# Fitting a helical minibinder to 6-phosphofructokinase

A histidine, the only one in the target sequence, sits in a loop at this site, which also includes hydrophobic strands and a helix bearing arginines and tyrosines. The target is 6-phosphofructokinase from Bacillota, possibly just one domain of this glycolytic enzyme. All structures and binding outcomes here are computed predictions, not measurements.

Target sequence: MKTIGLLTSGGDAPGMNAAIRAVVRSAIYYGCKVYGINRGYKGLLEEDLTEMNLSSVGDIIHRGGTILKSSRCEEFKTEEGRLKAVKILKKYKIDCLVVIGGDGSFAGAQKLSDLGFPAIGIPGTIDNDLAYTDYTIGFDTAMNTIIDCYR

Starting binder, 90 residues: DLDEVIRNLENILKKAEKAGDKSAVKDLKNLIKFFKRKQKEKGISHSTLMAEGQKEMQKVLRKFLASGSSMELKEDLAEAVVKFFLKNLQ

Co-folded model of the target and the binder:
Amino acid sequence: MKTIGLLTSGGDAPGMNAAIRAVVRSAIYYGCKVYGINRGYKGLLEEDLTEMNLSSVGDIIHRGGTILKSSRCEEFKTEEGRLKAVKILKKYKIDCLVVIGGDGSFAGAQKLSDLGFPAIGIPGTIDNDLAYTDYTIGFDTAMNTIIDCYR
Amino acid sequence: DLDEVIRNLENILKKAEKAGDKSAVKDLKNLIKFFKRKQKEKGISHSTLMAEGQKEMQKVLRKFLASGSSMELKEDLAEAVVKFFLKNLQ
């Protein structure tokens, strides 16, 4: 059984709860466990994780903001903070991090992928983001590595 | 095999057509055409196919999130994107 970590990061956006629900429903469809990480990378470093199931995402798409919330995290901007994040993800046996957000959120996911931890960005904002184009090669490389490991 | 992702997108297309969401219909038809073409393409590696598919789906998802499409359609497409990604982790 694979375990997925899920967080939202960046400013509020109207699609974030829908994206959260899509991730949880898809993970359960494939028999995965999901940890919702509250308050983005800050909550990750504080080990503020809650297991999610279908009932966790019932009736949320009409709510504003994100039920996981988000917060800026200066510690995560350092390599030491990112290495700590990887250790925490491994402590909870999380196999992959799904990050919902925009520009800055995907930069964080890319940096974790550069450290060898599988991470992917899912858009949850309306901002057209050249960062998706600029970072897709890194995500594609990390994704291909994960696929090869599973074979 | 791209049958699952094509089927998921076709189901979303039916909902977009019933809703009269012309821009969503156009984008979904183009995305389905993309995957049907890739399904027939010879010599493409699995990793290249998955990377190209992920990029194209996320590009369309960004358009949906910025559009006036219903939250149901936005969620359905996000789910298809995540399912496509997670299938490659299995």

Every substitution is made in the binder. Each trial is built on and compared with the template, meaning the best design so far.

## Helix 4 and the binder's tail

Problem: Trial 1 makes p.Asn88Ser in helix 4. The starting binder has no reliable placement on the target, so Asn88 has no known partners. What does a smaller polar side chain do?

Solution: The ranking is essentially unchanged, and the template stays. The pose remains uncertain, so Ser88 cannot be assigned contacts either.

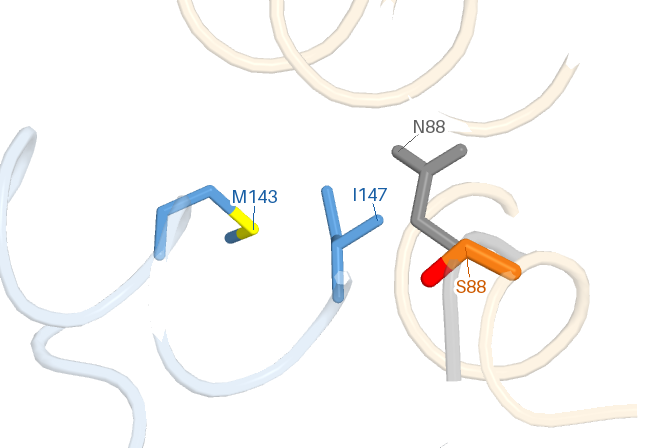
The p.Asn88Ser substitution with target Met143 and Ile147, showing the old side chain in gray, the new one in orange and target residues in blue. Each close-up shows one of several predicted models, with close polar atoms joined by dashes; only those that persist from model to model count as bonds in the text.

Problem: Trial 2 makes p.Gln90Leu at the binder's tip, where the glutamine likewise has no dependable contacts. Does a hydrophobic end matter?

Solution: This variant ranks about the same and is set aside. Leucine leaves the placement unresolved.

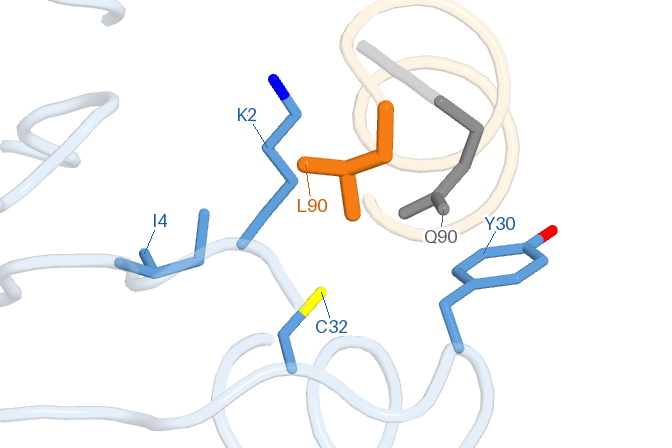
The p.Gln90Leu substitution with target Lys2, Ile4, Tyr30 and Cys32.

Problem: Trial 3 makes p.Phe85Trp in helix 4 of the still unplaced binder. What comes of enlarging the aromatic ring?

Solution: The design is predicted to bind better and becomes the template. A pose emerges, with Trp85 lying against target strand residues Cys96, Val98 and Ile120. The broad indole probably covers enough hydrophobic surface to anchor the helix.

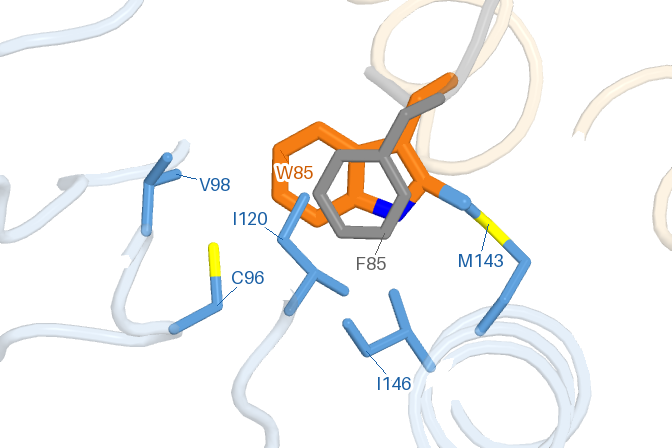
The p.Phe85Trp substitution with target Cys96, Val98 and Ile120.

Problem: Trial 4 makes p.Glu79Met in helix 4. Glu79 rests against target Ala22 and Arg25, forms a salt bridge with that arginine and has a backbone hydrogen bond to target Ser26. How does a neutral side chain fare?

Solution: It ranks worse and is dropped. The pose becomes uncertain again, suggesting that this particular template leans on the salt bridge.

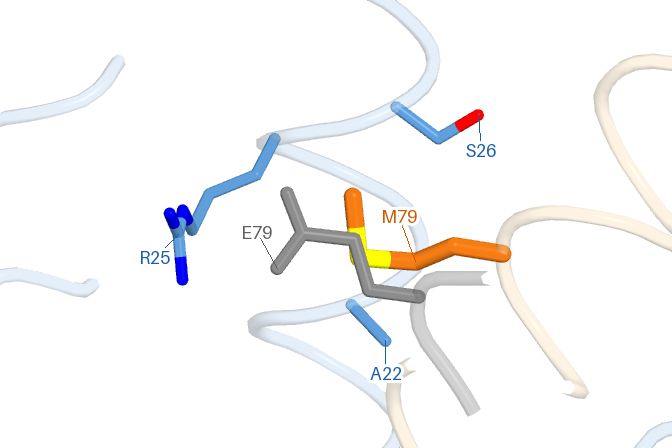
The p.Glu79Met substitution with target Ala22, Arg25 and Ser26.

Problem: Trial 5 makes p.Met71Leu in helix 4, where methionine touches target loop residues Pro14 and Ile61. How does a shorter, branched chain compare?

Solution: Predicted binding is tighter, and this is the new template. Leu71 keeps target Ile61 and trades Pro14 for His62, which also gains a hydrogen bond from binder Glu72. The compact leucine may let the helix settle against this loop.

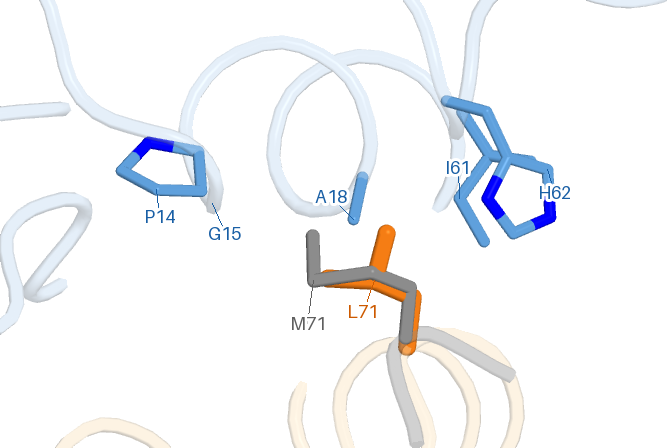
The p.Met71Leu substitution with target Pro14, Ile61 and His62.

Problem: Trial 6 makes p.Val82Thr in helix 4. Val82 meets target Val23, Ser26 and Ile122. What happens when a hydroxyl replaces a methyl?

Solution: The variant ranks better and is carried forward. Thr82 keeps target Val23 and Ser26 but leaves Ile122, while binder Leu71 reaches target Pro14. Threonine may suit this partly polar spot, though no new hydrogen bond appears to explain the gain.

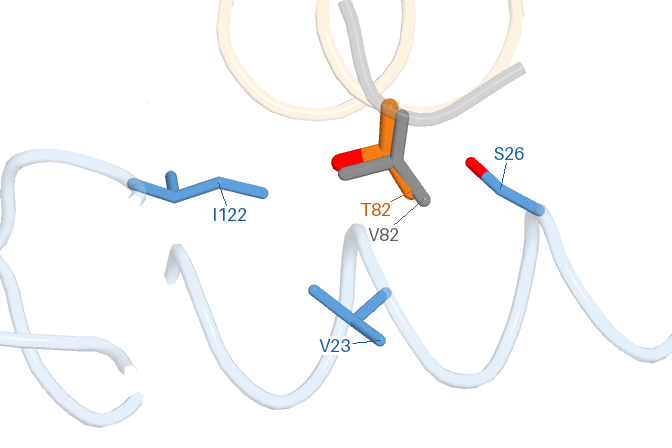
The p.Val82Thr substitution with target Val23, Ser26 and Ile122.

Problem: Trial 7 makes p.Glu79Lys. The glutamate still pairs with target Arg25 and contacts Ala22 and Ser26. What does reversing the charge do?

Solution: A far weaker binder is expected, so the template stands. No reliable pose survives, plausibly because lysine replaces attraction to target Arg25 with repulsion.

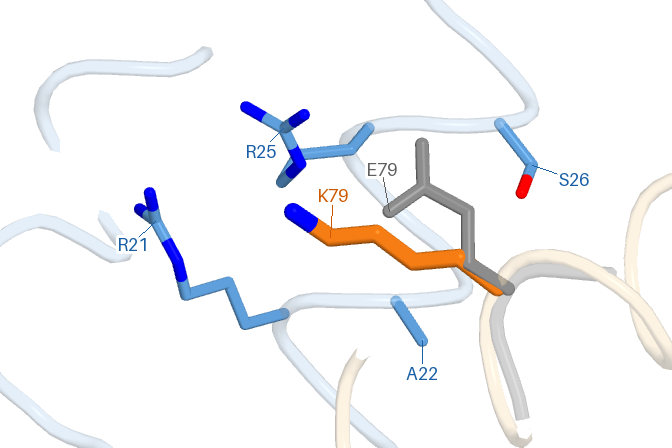
The p.Glu79Lys variant laid onto the template's pose, with target Arg21, Ala22, Arg25 and Ser26.

## Helix 3 and its partners in helix 4

Problem: Trial 8 makes p.Ser47Val in helix 3, where serine has no lasting contact with the target. Does a hydrophobic side chain change anything?

Solution: The ranking hardly moves, and the substitution is not kept. Val47 reaches target Ile147 and binder Gln90 meets target Lys2, but extra contacts need not mean a better design.

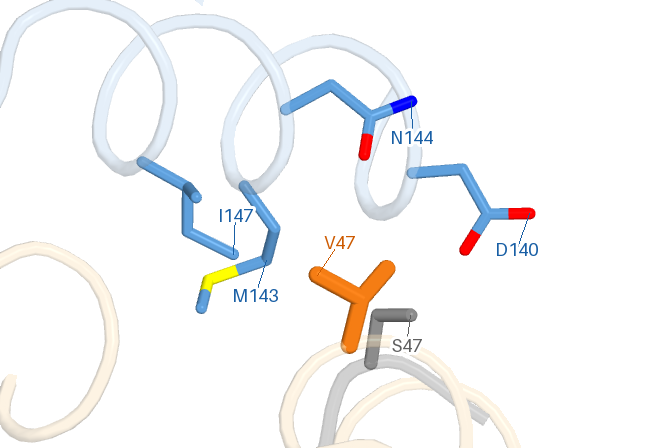
The p.Ser47Val substitution with target Met143, Asn144 and Ile147.

Problem: Trial 9 makes p.Gln58Met/p.Leu71Phe. Gln58, in helix 3, hydrogen-bonds to the backbone of target Gly121, and Leu71 nestles among target Pro14, Ile61 and His62. How does the pair perform?

Solution: It ranks far worse and is discarded. The binder loses its defined placement. Methionine cannot replace the amide's hydrogen bond, and phenylalanine may crowd the loop; either or both could be responsible.

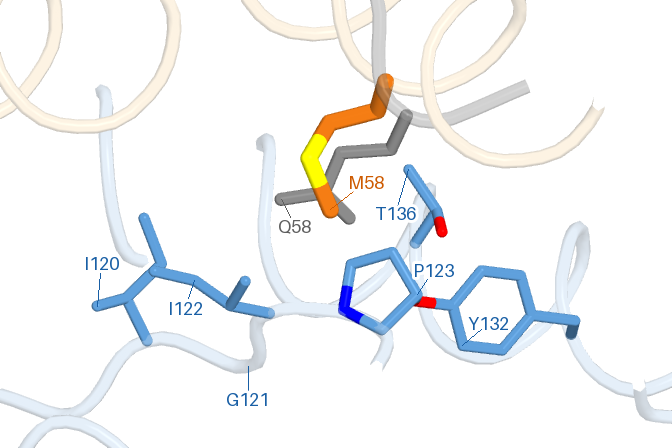
The p.Gln58Met substitution with target Ile120, Gly121, Ile122 and Pro123.

Problem: Trial 10 makes p.Arg62Lys/p.Leu65Glu/p.Glu72Asp/p.Leu89Ile. In helix 3, Arg62 forms a salt bridge with target Asp103 and touches Pro123 and Tyr132, while Leu65 covers target Pro123 and Gly124. In helix 4, Glu72 touches target Ile61 and hydrogen-bonds to His62; Leu89 has no stable partner. What is the net effect?

Solution: Weaker binding is predicted, and none is kept. Lys62 pairs with target Asp127 instead, Glu65 retains only target Pro123, and Ile89 reaches target Cys96. Binder Asp72 disengages, and Leu71 also loses target His62. Loosening at both loops may outweigh the new contacts, but no single substitution can be blamed.

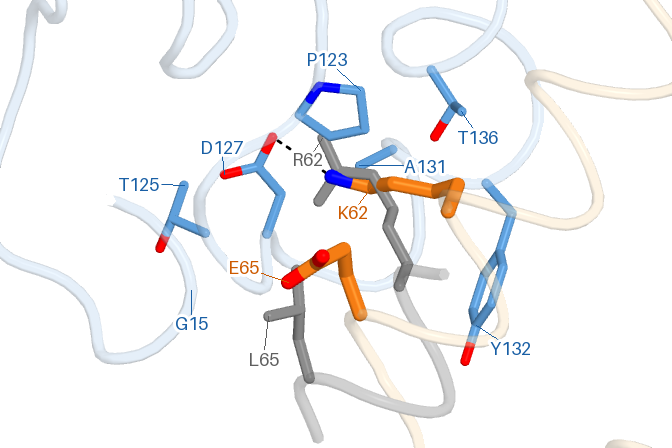
The p.Arg62Lys/p.Leu65Glu substitutions with target Pro123, Asp127 and Tyr132.

## Along the target's helix and strands

Problem: Trial 11 makes p.Lys83Ser in helix 4. The lysine stretches along target Ser26, Tyr29 and Tyr30. What does shortening it do?

Solution: The design is predicted to bind far more weakly and is dropped. Ser83 hydrogen-bonds to target Ser26 and still touches Tyr30, but loses Tyr29. Binder Glu79 stops packing against target Arg25, although binder Ala66 gains target Ile126. Lysine's long carbon chain probably covers the tyrosines as serine cannot.

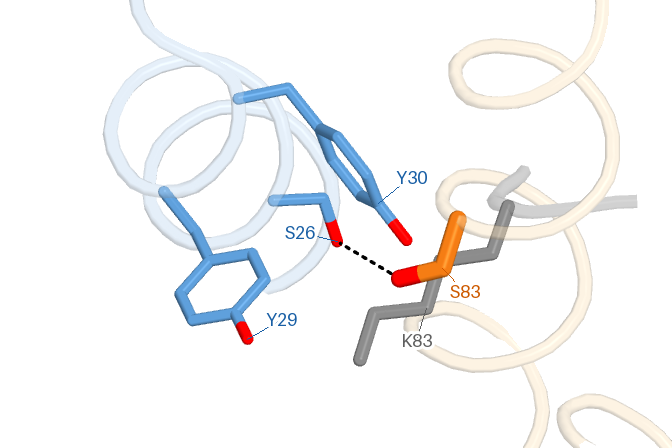
The p.Lys83Ser substitution with target Ser26, Tyr29 and Tyr30.

Problem: Trial 12 makes p.Ser47Ala/p.Glu79Met/p.Trp85Phe/p.Gln90Asn. Ser47 and Gln90 lack regular partners, Glu79 bridges to target Arg25, and Trp85 spans target Cys96, Val98, Ile120 and Phe139. How does this combination rank?

Solution: It ranks worse, leaving the template in place. Phe85 holds only target Ile120. Met79 keeps the glutamate's contacts except the salt bridge, which binder Glu75 takes up while leaving target Ala18. Ala47 and Asn90 merely graze the target, and binder Lys59 gains target Tyr132. The smaller ring is a likely cost, given trial 3, but is not isolated here.

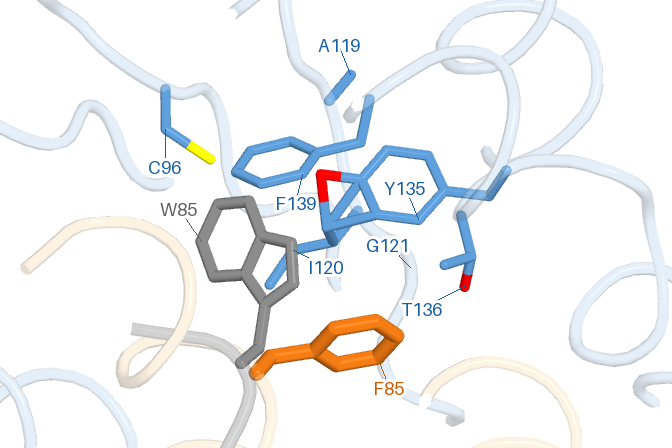
The p.Trp85Phe substitution with target Cys96, Ile120 and Phe139.

Problem: Trial 13 makes p.Ala66Leu/p.Val81His. Ala66, in helix 3, only brushes target Ile126, and Val81, in helix 4, makes no consistent contact. What do larger side chains do?

Solution: A stronger binder is expected, and both enter the template. Leu66 sits against target Ile126, while His81 skims target Ile120, Gly121 and Ile122. The hydrophobic pairing is a plausible contributor, though the two effects cannot be separated.

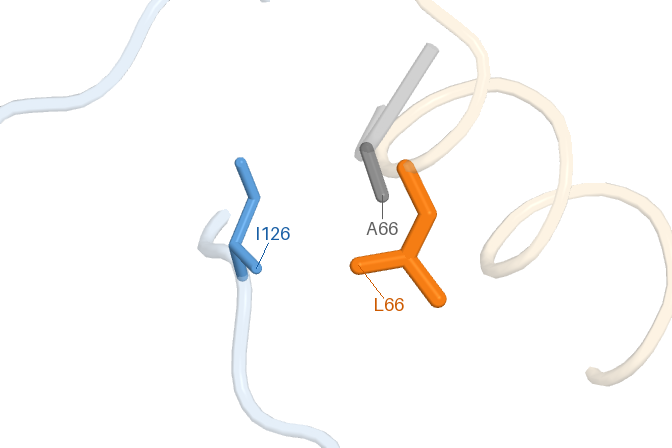
The p.Ala66Leu substitution with target Ile126.

Problem: Trial 14 makes p.Lys74Ile/p.Asp76Ser/p.Glu79Met in helix 4. Lys74 and Asp76 have no persistent partners; Glu79 retains its contacts with target Ala22, Arg25 and Ser26. What follows from removing these charges?

Solution: The design ranks better and becomes the template. Met79 preserves the packing and backbone hydrogen bond without the salt bridge, Ile74 grazes target Ala18, and Ser76 stays free. Binder Glu75 and His81 settle against target Ile61 and Ile122, respectively, while binder Met50 leaves target Met143. The helix may seat differently, with credit belonging to the set.

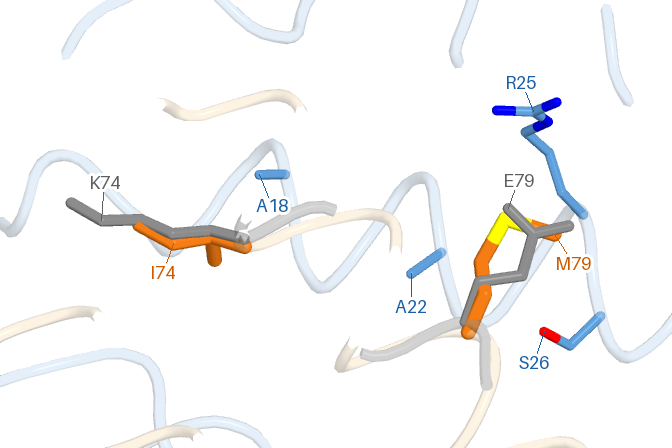
The p.Glu79Met and p.Lys74Ile substitutions with target Ala18, Ala22, Arg25 and Ser26.

Problem: Trial 15 makes p.Ile12Val/p.Lys26Ala/p.Gln54Asn/p.Gln90Asn. Binder Ile12 and Lys26, in helices 1 and 2, do not engage the target. Gln54, in helix 3, rests against target Ile120, and Gln90 brushes target Lys2. How does shortening them all work out?

Solution: Tighter binding is predicted, and the set is adopted. Asn90 hydrogen-bonds to target Lys2 and Asn54 keeps target Ile120, while binder His81 slips off target Ile122. Val12 and Ala26 remain unengaged. The new bond may help, but it is not tested alone.

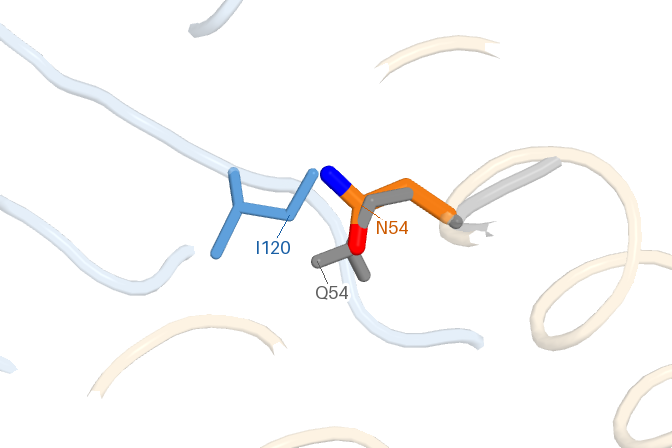
The p.Gln54Asn substitution with target Ile120.

Problem: Trial 16 makes p.Met79Glu. Methionine lies along target Ala22 and Arg25, with a backbone hydrogen bond to Ser26. What does restoring the acid do?

Solution: It ranks worse, so methionine stays. Glu79 regains the salt bridge to target Arg25 but no longer packs against it. The preference is the reverse of that in trial 4, so context matters. With binder Glu75 now pairing with that arginine, nonpolar cover may be worth more than another charge.

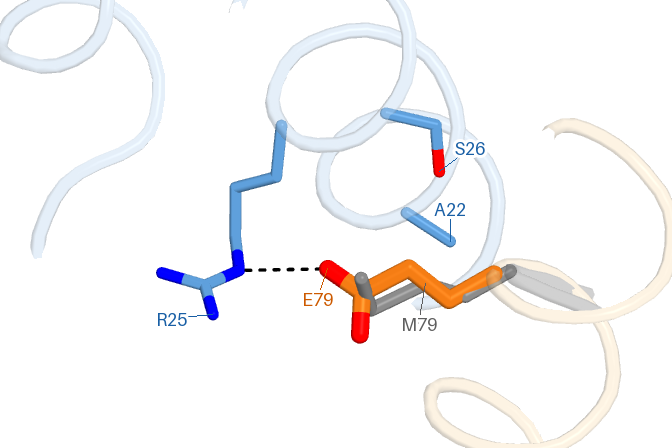
The p.Met79Glu substitution with target Ala22, Arg25 and Ser26.

Problem: Trial 17 makes p.Glu75Leu in helix 4. Glu75 forms salt bridges with target Arg21 and Arg25 and touches Ala22 and Ile61. How does a hydrophobic side chain do here?

Solution: Predicted binding is far worse, and the template holds. The pose becomes unreliable, probably because the arginines lose their shared negative partner.

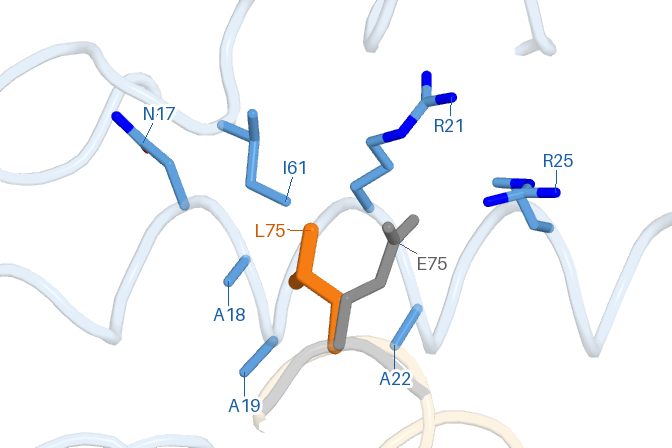
The p.Glu75Leu variant laid onto the template's pose, with target Arg21, Ala22, Arg25 and Ile61.

Problem: Trial 18 makes p.Leu86Phe in helix 4, where leucine fits among target Ile4, Ala27 and Tyr30. What does an aromatic ring change?

Solution: The variant is expected to be a weaker binder and is not kept. Phe86 holds those partners and adds target Ser26 and Val98. The contacts alone do not explain the decline, though the ring may be too bulky.

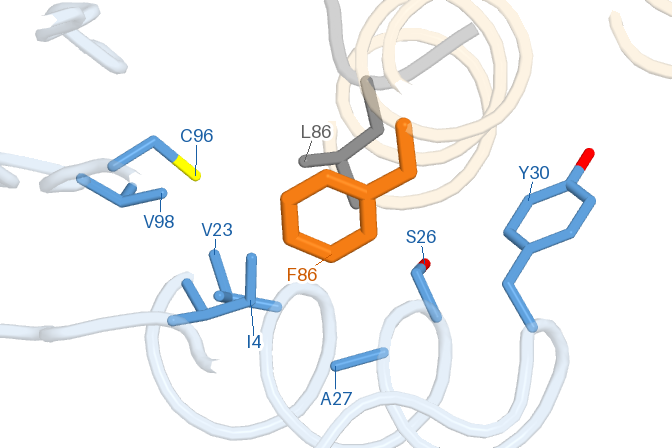
The p.Leu86Phe substitution with target Ile4, Ser26, Ala27, Tyr30 and Val98.

## What this target wants from a binder

The best design comes from trial 15. It ranks far better than the start and has a confidently predicted interface.

Final binder: DLDEVIRNLENVLKKAEKAGDKSAVADLKNLIKFFKRKQKEKGISHSTLMAEGNKEMQKVLRKFLLSGSSLELIESLAMAHTKFWLKNLN

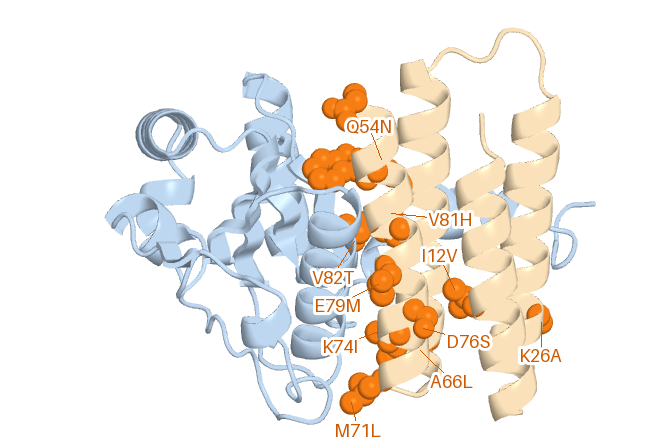
The whole final complex, with the target in pale blue, the binder in pale orange and side chains that differ from the start as orange spheres.

The predictions favor an interface carried mainly by binder helix 4. They call for a broad aromatic, Trp85, on the target strands around Cys96, Val98 and Ile120, and an acid, Glu75, facing target Arg21 and Arg25. With that acid engaged, neutral Met79 is preferred beside it. Small, polar Thr82 suits target Val23 and Ser26, long Lys83 suits target Tyr29 and Tyr30, and leucines suit binder positions 71 and 86.

Supporting contacts have less direct evidence. Binder Glu72 hydrogen-bonds to target His62, binder Gln58 to the backbone of target Gly121, and binder Asn90 to target Lys2. Binder Leu61, Leu65 and Leu66 give hydrophobic cover to the target loop from Pro123 to Ile126.

In the binder, the predictions argue against a positive charge at position 79, loss of the acid at 75, a short side chain at 83, a smaller ring at 85 and extra bulk at 86.